# Side-chain replacements in a minibinder against MepB

Target, Mep operon protein MepB: MNKGGVFLNNFNDTIRHLNNIVYKPNNLIITNLKEEKQNAEYAGCLFHLNNKTIRFRKSKITPNKIGQFVSFWEKDDDMQNQAFSYDATPDLLVITCIDDNKLGQFIFPKDILLKEKILRTQNQKGKMAMRIYPIWDTPVSNQAKNSQMWQLQYFVDLSDHNNLPIDKLLHLYS

Starting design, a 78-residue minibinder: NEEQDLKDFLKIMKQIDKLAKMLKKGEPTDDSLQLMAQILGSLYDFKKNSKNKLMKAILRRDFKEKFGLGSDDDDDDQ

This is the structural model for those sequences.
Amino acid sequence: MNKGGVFLNNFNDTIRHLNNIVYKPNNLIITNLKEEKQNAEYAGCLFHLNNKTIRFRKSKITPNKIGQFVSFWEKDDDMQNQAFSYDATPDLLVITCIDDNKLGQFIFPKDILLKEKILRTQNQKGKMAMRIYPIWDTPVSNQAKNSQMWQLQYFVDLSDHNNLPIDKLLHLYS
Amino acid sequence: NEEQDLKDFLKIMKQIDKLAKMLKKGEPTDDSLQLMAQILGSLYDFKKNSKNKLMKAILRRDFKEKFGLGSDDDDDDQ
């Protein structure tokens, strides 16, 4: 157990913490871990979790705004930012949210990212960032409430280590 | 070069001012989130490509002051 609570500053620290409290205890084995340097401020990395390929991010709280911000972009051939493509994206986009003693994960399959127009195709530009709303946030606008509604279908609350939602967690990572 | 650095710096400053105006009302719109991501990409490029430490510091400070985003937690453990 870490004393003092200073950790999760880069992808290695964040992944090590999650491995110790979530993945390893549930037989979810991390392999092929590598940094996604262009998104390092969001602990950007790629890895396999058993048979699933993962793009990983840690979101950030923005002061005076409900919810958290996360960025996920790549460079096109002209060195301009663009959204990730459906064809080349990993199986899951996993976004870890932290707020004081609250910890959670959104585990988004690529098909829901496609449905919500986040991934780029020939017919849609995709998105390079989004706001996410963990269960402990209470958005007020209809747009934010609607966003939270679909996002929470893919959310697991990891705040209580003694009462993890194991069935949902394993289902979303399966 | 120094002329390109100034052009890039001023463009990023203008984008930051535009984003600040867009974020004054309520919850962020999808357009404002995409502009924020574009600015983050431009800041990444400027940090990587420019040798001008003062311009880098100004951009990072201005972005952090206006939006509360940044990674300044490594130096202020007092």
């Amino acid at each position: 157990m870490n004393k003092g609570g200073v950790f999760l500053n880069n992808f290695n620290d964040t992944i090590r913490h999650l491995n110790n409290i979530v993945y390893k205890p549930n037989n979810l084995i991390i392999t092929n871990l590598k940094e996604e340097k262009q998104n390092a401020e969001y602990a950007g990395c790629l890895f396999h979790l058993n048979n699933k390929t993962i793009r990983f991010r840690k979101s950030k709280i923005t002061p005076n705004k409900i919810g958290q911000f996360v960025s996920f972009w790549e460079k096109d051939d002209d060195m301009q930012n663009q959204a990730f493509s459906y064809d080349a994206t990993p199986d899951l986009l996993v976004i870890t949210c932290i707020d004081d003693n609250k910890l959670g994960q959104f585990i988004f399959p690529k098909d829901i990212l496609l449905k919500e127009k986040i991934l780029r195709t020939q017919n849609q530009k995709g998105k390079m960032a989004m706001r996410i709303y963990p269960i402990w946030d209470t958005p007020v606008s209809n747009q934010a409430k609607n966003s939270q509604m679909w996002q929470l279908q893919y959310f697991v609350d990891l705040s209580d280590h003694n009462n993890l939602p194991i069935d949902k967690l394993l289902h979303l990572y399966s | 070069n120094e002329e390109q650095d100034l052009k890039d710096f001023l463009k990023i400053m203008k984008q930051i001012d535009k984003l600040a105006k867009m974020l004054k009302k309520g919850e962020p719109t999808d357009d404002s989130l995409q502009l924020m991501a574009q600015i983050l990409g431009s800041l990444y490029d400027f940090k990587k490509n420019s040798k001008n430490k003062l311009m880098k510091a100004i951009l990072r400070r201005d972005f952090k002051e206006k939006f509360g985003l940044g990674s300044d937690d490594d130096d202020d453990d007092q």

In the starting design, binder helix 2 lay across the target's aromatic Y42, F69 and W73 and its K127–R131 segment, with binder D30 and D45 forming salt bridges to target K127 and K75. The end of helix 1 and the following loop met target K65, while binder L69, in a later loop, rested against target K60, T62 and F69.

All structures and binding effects described here were computed, not measured. Each variant was built on and compared with the incumbent, the best design up to that point. Residues belong to the binder unless marked as the target's.

## L23->E + L33->N

With L23->E + L33->N, the modelled interaction got stronger, and this variant became the incumbent. In helix 1, E23 kept the backbone hydrogen bond to target K65 and added packing against that oppositely charged residue. Nearby, E27 gained hydrogen bonds to target S141. In helix 2, N33 still met target F69 but gave up leucine's contacts with target M130 and R131. Neither replacement could be credited alone.

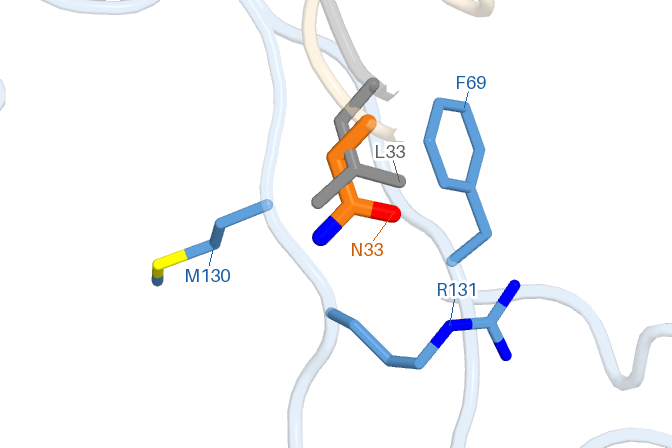
L33->N beside target F69, M130 and R131, with the old side chain gray, the new one orange and target residues blue. Only one of the repeated predictions is pictured each time, with dashes for its possible hydrogen bonds; only those that persist from model to model count as bonds in the text.

## E23->I + M36->I

E23->I + M36->I weakened the modelled interaction. I23 only grazed target K65, losing the backbone hydrogen bond, and E27 lost its contacts with target V140. In helix 2, I36 met target F69 as methionine had. The visible losses lay around position 23, although a β-branched residue may also have suited helix 2 poorly.

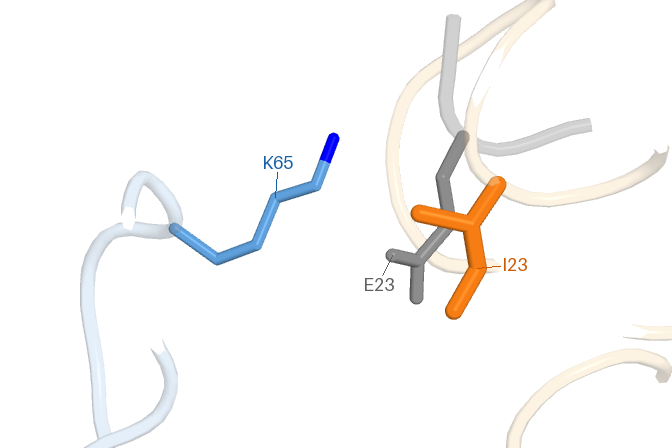
E23->I beside target K65.

## D30->Q + D45->Y

After D30->Q + D45->Y, the modelled interaction was weaker. Both helix 2 salt bridges, to target K127 and K75, disappeared. Q30 lay against target K127 and Y45 against target W73, K75 and M79, but neutral packing apparently did not make up for the combined losses, which included Q34's hydrogen bond to target A129.

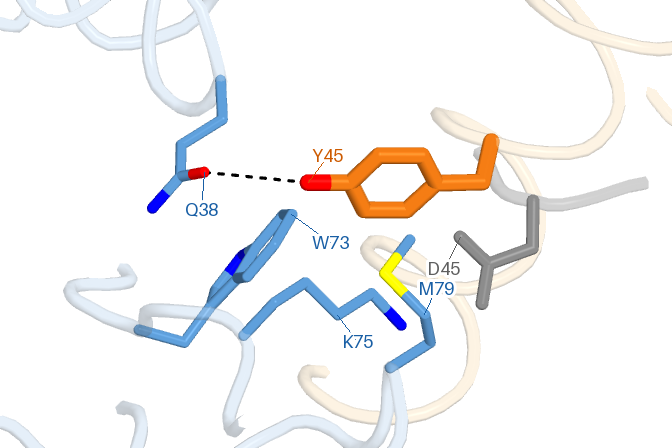
D45->Y with target Q38, W73, K75 and M79.

## P28->F + D30->Y + Q34->R

P28->F + D30->Y + Q34->R made the modelled interaction far weaker, and the binder could not be placed reliably. In the incumbent, loop residue P28 had nestled against target K65 and R131, D30 had paired with target K127, and Q34 had hydrogen-bonded to the backbone of target M128 and A129. Three bulkier side chains may have crowded this region.

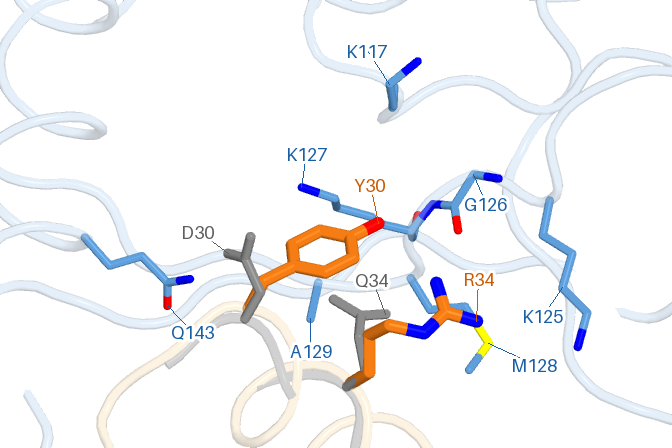
D30->Y + Q34->R laid onto the earlier design's pose, near target K127, M128, A129 and Q143.

## Q34->H + L40->Y + Y44->L

The helix 2 replacements Q34->H + L40->Y + Y44->L gave a weaker modelled interaction. H34 scarcely reached target M128 and made neither of glutamine's hydrogen bonds to the target backbone, perhaps because a rigid ring could not match the amide's geometry. Position 40 exchanged contact with target F69 for target E41, while L44 stayed against target W73.

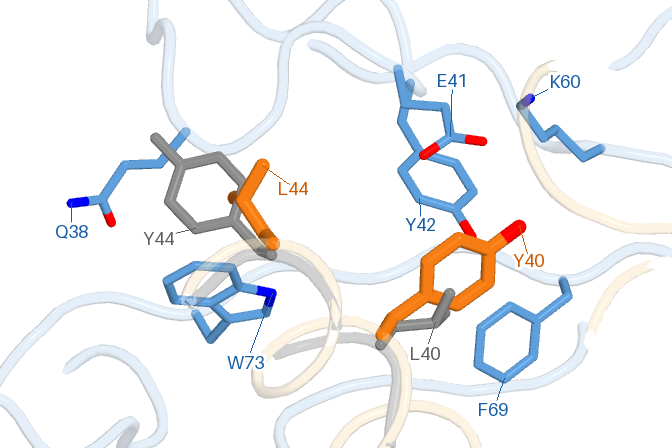
L40->Y + Y44->L with target Q38, E41, Y42, F69 and W73.

## N33->D + Q34->K

With N33->D + Q34->K, the modelled interaction got weaker. D33 stayed on target F69 and added a salt bridge to target R131. However, K34 found no lasting partner, and D30 lost its bonds to target K127 and Q143. Lysine plausibly fitted badly beside the positive target K127, costing more than the new salt bridge returned.

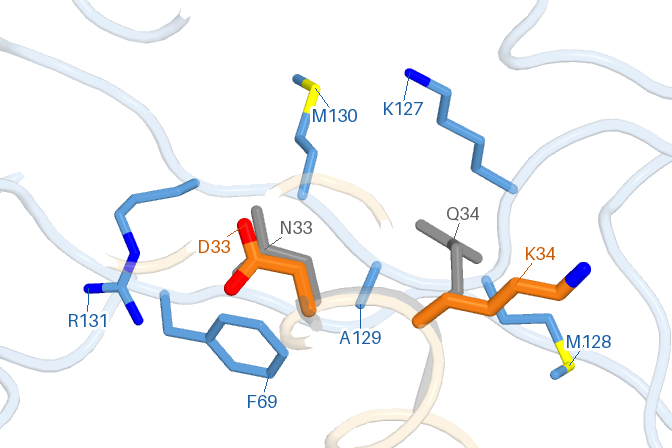
N33->D + Q34->K with target F69 and K127–R131.

## G26->D + S71->T

The loop replacements G26->D + S71->T left the modelled interaction about the same, and the incumbent stayed. D26 lost glycine's backbone hydrogen bond to target K65, while T71 and D72 gained backbone hydrogen bonds to target E41. These changes may have cancelled, or each may have mattered little.

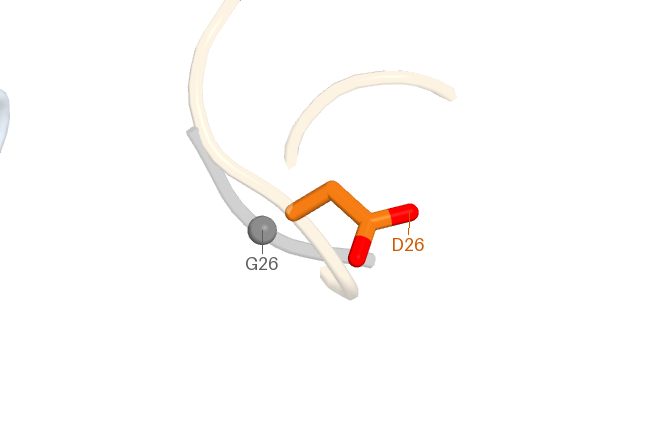
G26->D, with no target residue near enough to be drawn.

## D30->N + L69->W

D30->N + L69->W strengthened the modelled interaction, and both replacements were carried forward. W69 kept leucine's contacts with target K60 and T62 and extended to target P63 and F69. Its neighbours F67 and G70 gained backbone hydrogen bonds to target N64 and K60, suggesting that the broad indole helped seat this stretch against the target loop. N30 retained its contacts with target Q143 but gave up the salt bridge to target K127.

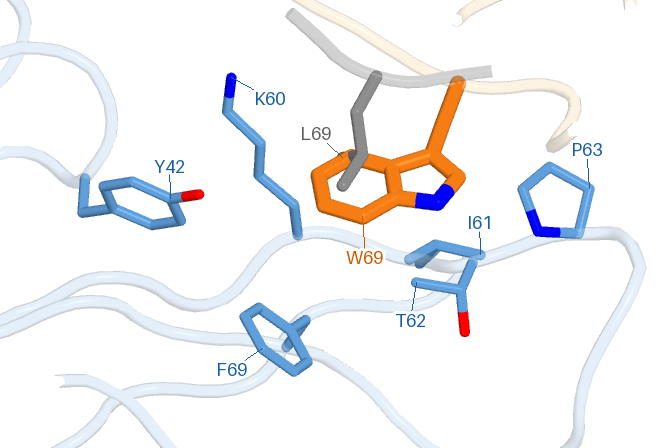
L69->W with target Y42, K60–P63 and F69.

## N30->H + D72->W

After N30->H + D72->W, the modelled interaction was essentially unchanged, and neither replacement was kept. H30 reproduced asparagine's packing and backbone hydrogen bond with target Q143. In the loop, W72 only skimmed target E41 and K60, as aspartate had, so the large ring seemingly had little surface to cover.

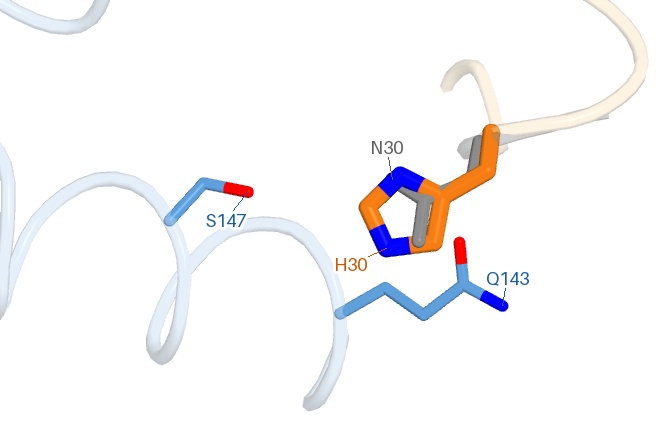
N30->H beside target Q143 and S147.

## Y44->F + D45->Y + G68->A

Y44->F + D45->Y + G68->A left the modelled interaction much weaker. F44 preserved the contacts with target Q38 and W73, but Y45 reduced the salt bridge with target K75 to packing. A68 settled against target P63, while W69 lost target K60 and P63, and F67 lost its hydrogen bond to target N64. The added methyl group may have unseated the loop.

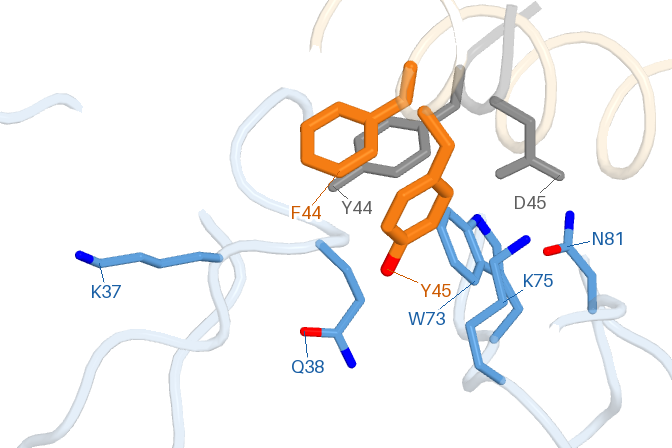
Y44->F + D45->Y with target K37, Q38, W73 and K75.

## T29->N + N30->D

With T29->N + N30->D, the modelled interaction held about level, so the incumbent remained. Loop position 29 was marginal to target Q143 with either side chain. D30 restored the salt bridge to target K127 and hydrogen-bonded to target Q143. The lack of benefit suggested that charge at position 30 mattered little, and pointed to W69 as the likelier source of the earlier gain.

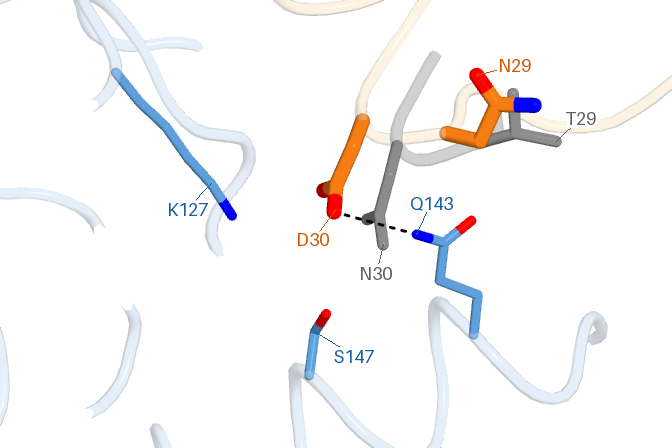
T29->N + N30->D with target K127, Q143 and S147.

## N33->E + W69->T

N33->E + W69->T sharply weakened the modelled interaction. Where tryptophan had spanned target K60, T62, P63 and F69, the small T69 hardly reached the target loop, and F67's hydrogen bond to target N64 vanished. E33 stayed on target F69 and hydrogen-bonded to the backbone of target R131, while N30 left target Q143. Losing the indole seemed the larger cost, though it was not tested alone.

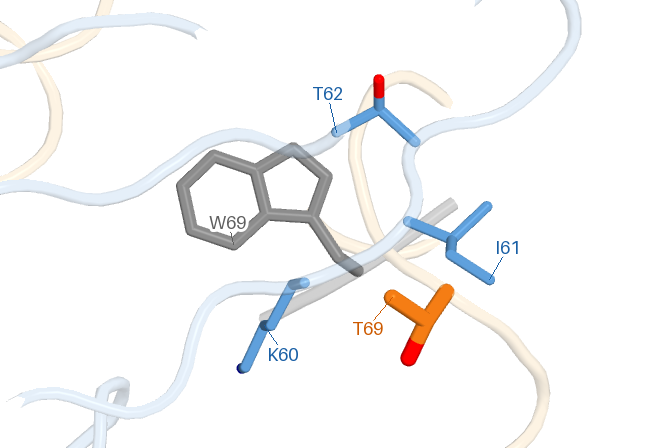
W69->T near target K60, I61 and T62, with the old binder laid onto the new pose.

## M36->I + D45->E

After M36->I + D45->E, the modelled interaction was far weaker. The direct contacts did not explain this: I36 still met target F69, and E45 still paired with target K75. Elsewhere, N30 lost target Q143 and N33 its hydrogen bond to target R131, so the altered branching or length may have nudged helix 2.

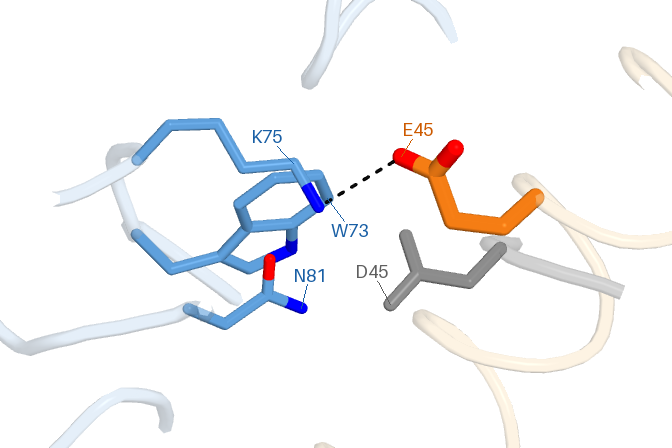
D45->E with target W73, K75 and N81.

## E23->R + E27->Y

E23->R + E27->Y produced a much weaker modelled interaction, and the binder shifted on the target. R23 made little contact with target K65, consistent with like charges repelling. Y27 kept none of glutamate's contacts along target P139–S141. In the same loop, G26 lost its hydrogen bond to target K65 and P28 its contact with target R131.

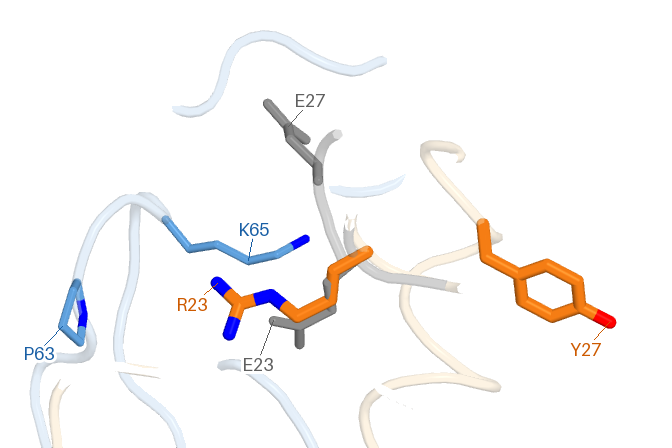
E23->R + E27->Y near target P63 and K65, with the old binder laid onto the new pose.

## D45->Y + S71->H

With D45->Y + S71->H, the modelled interaction became weaker. H71 kept serine's hydrogen bond to target E41 and added packing there. Y45 lay against target W73 and K75 without the salt bridge, and the hydrogen bonds from N30 and N33 to target Q143 and R131 disappeared. This supported a preference for aspartate at position 45, although tyrosine had always come with other replacements.

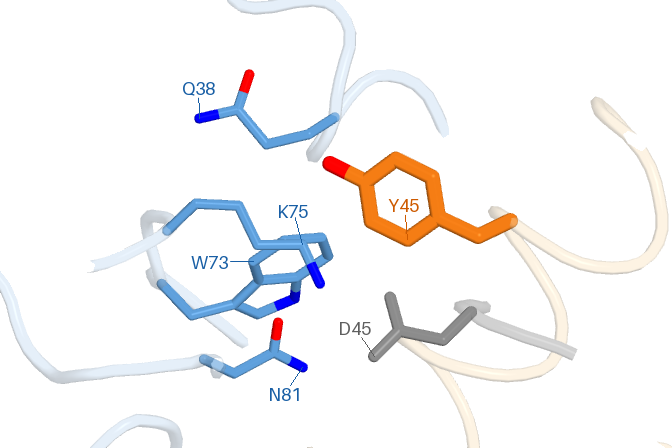
D45->Y with target Q38, W73, K75 and N81.

## T29->N + L40->E + G41->A

T29->N + L40->E + G41->A made the modelled interaction stronger, giving a new incumbent. E40 traded leucine's contact with target F69 for packing and a hydrogen bond with target Y42. A41 reached target W73, which glycine had not, and alanine may also have steadied helix 2. N29 remained peripheral, and E27 lost some contacts with target V140 and S141, so the gain probably arose at position 40, 41 or both.

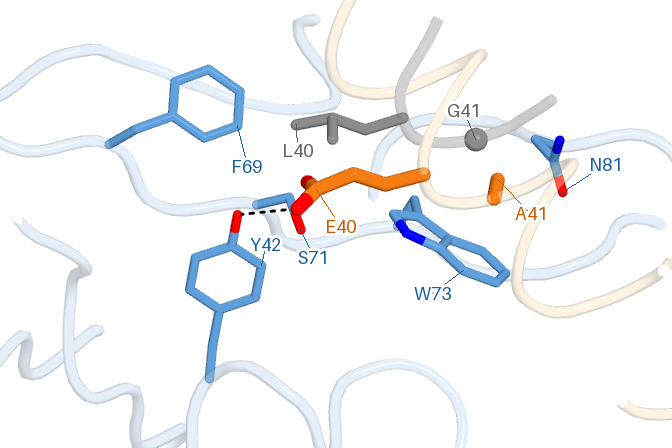
L40->E + G41->A with target Y42, F69, S71, W73 and N81.

## N33->K + K66->H + G70->K

After N33->K + K66->H + G70->K, the modelled interaction was far weaker, with no trustworthy placement from which to read contacts. N33 had rested on target F69, while K66 in helix 3 and G70 in the loop had only brushed target N64 and K60. New lysines near target R131 and K60 may have been repelled.

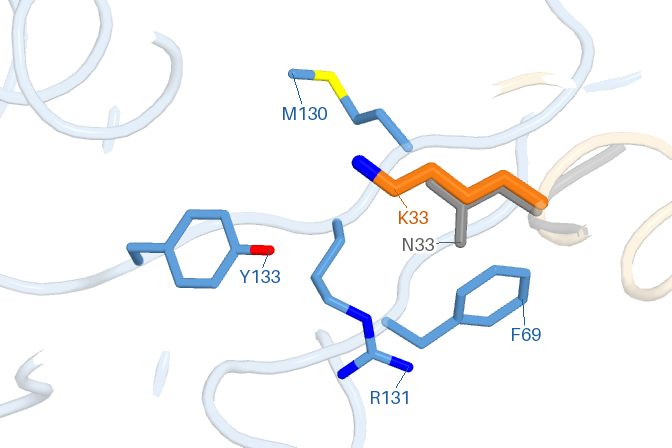
N33->K laid onto the earlier design's pose, near target F69, M130, R131 and Y133.

## E23->Q + A41->T + Y44->F

E23->Q + A41->T + Y44->F greatly weakened the modelled interaction. Q23 kept the contacts with target K65 but lacked the complementary charge. T41 stayed on target W73 and added a hydrogen bond to target N81, while F44, without the hydroxyl, lost target K37. Further away, W69 lost target T62 and P63, and F67 its bond to target N64, so small local changes may have disturbed the fit elsewhere.

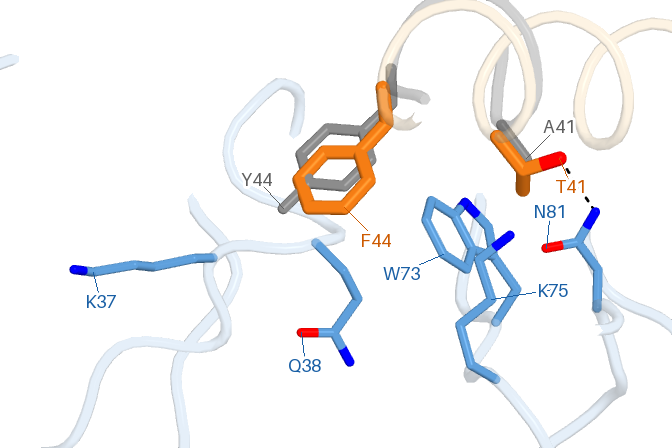
A41->T + Y44->F with target K37, Q38, W73 and N81.

## The final design

The best design overall was the incumbent formed by T29->N + L40->E + G41->A: NEEQDLKDFLKIMKQIDKLAKMEKKGEPNNDSNQLMAQIEASLYDFKKNSKNKLMKAILRRDFKEKFGWGSDDDDDDQ

It carried L23->E + T29->N + D30->N + L33->N + L40->E + G41->A + L69->W. Its modelled interaction was far stronger than the starting design's, and its interface was predicted with confidence.

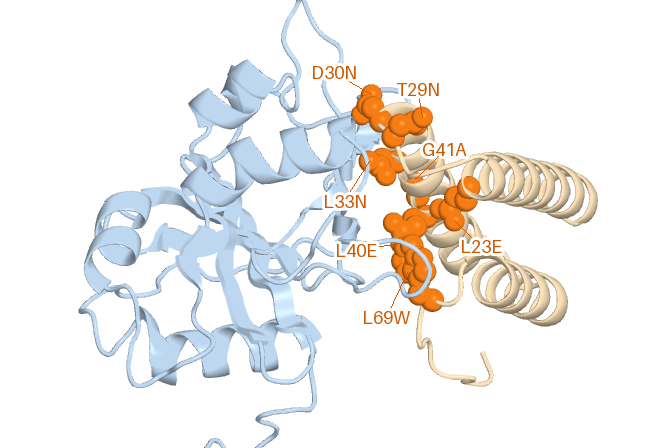
The final complex, with the target pale blue, the binder pale orange and side chains that differ from the start as orange spheres.

## What the predictions favored against MepB

Because replacements always came in groups, preferences at single positions remained inferences. The predictions favored a large aromatic at position 69, covering target K60, T62, P63 and F69, with glycine kept at 68. They also favored acids facing target lysines, with E23 at target K65 and D45 at target K75, and retention of E27 and P28 in the loop after helix 1.

Along helix 2, the favored pattern was N33 and M36 on target F69, the Q34 amide bonded to the backbone of target M128 and A129, E40 hydrogen-bonded to target Y42, and a small A41 alongside Y44 on target W73. Position 30 accepted aspartate, asparagine or histidine, and positions 26, 29, 71 and 72 showed some tolerance.

Predicted binding fell in variants that put positive charge at 23, 33 or 34, added bulk at 28, 30 and 34 together, placed tyrosine at 45, or shrank W69 to threonine. Even the conservative M36->I, Y44->F and D45->E appeared only in variants with weaker modelled interactions, despite keeping their main contacts.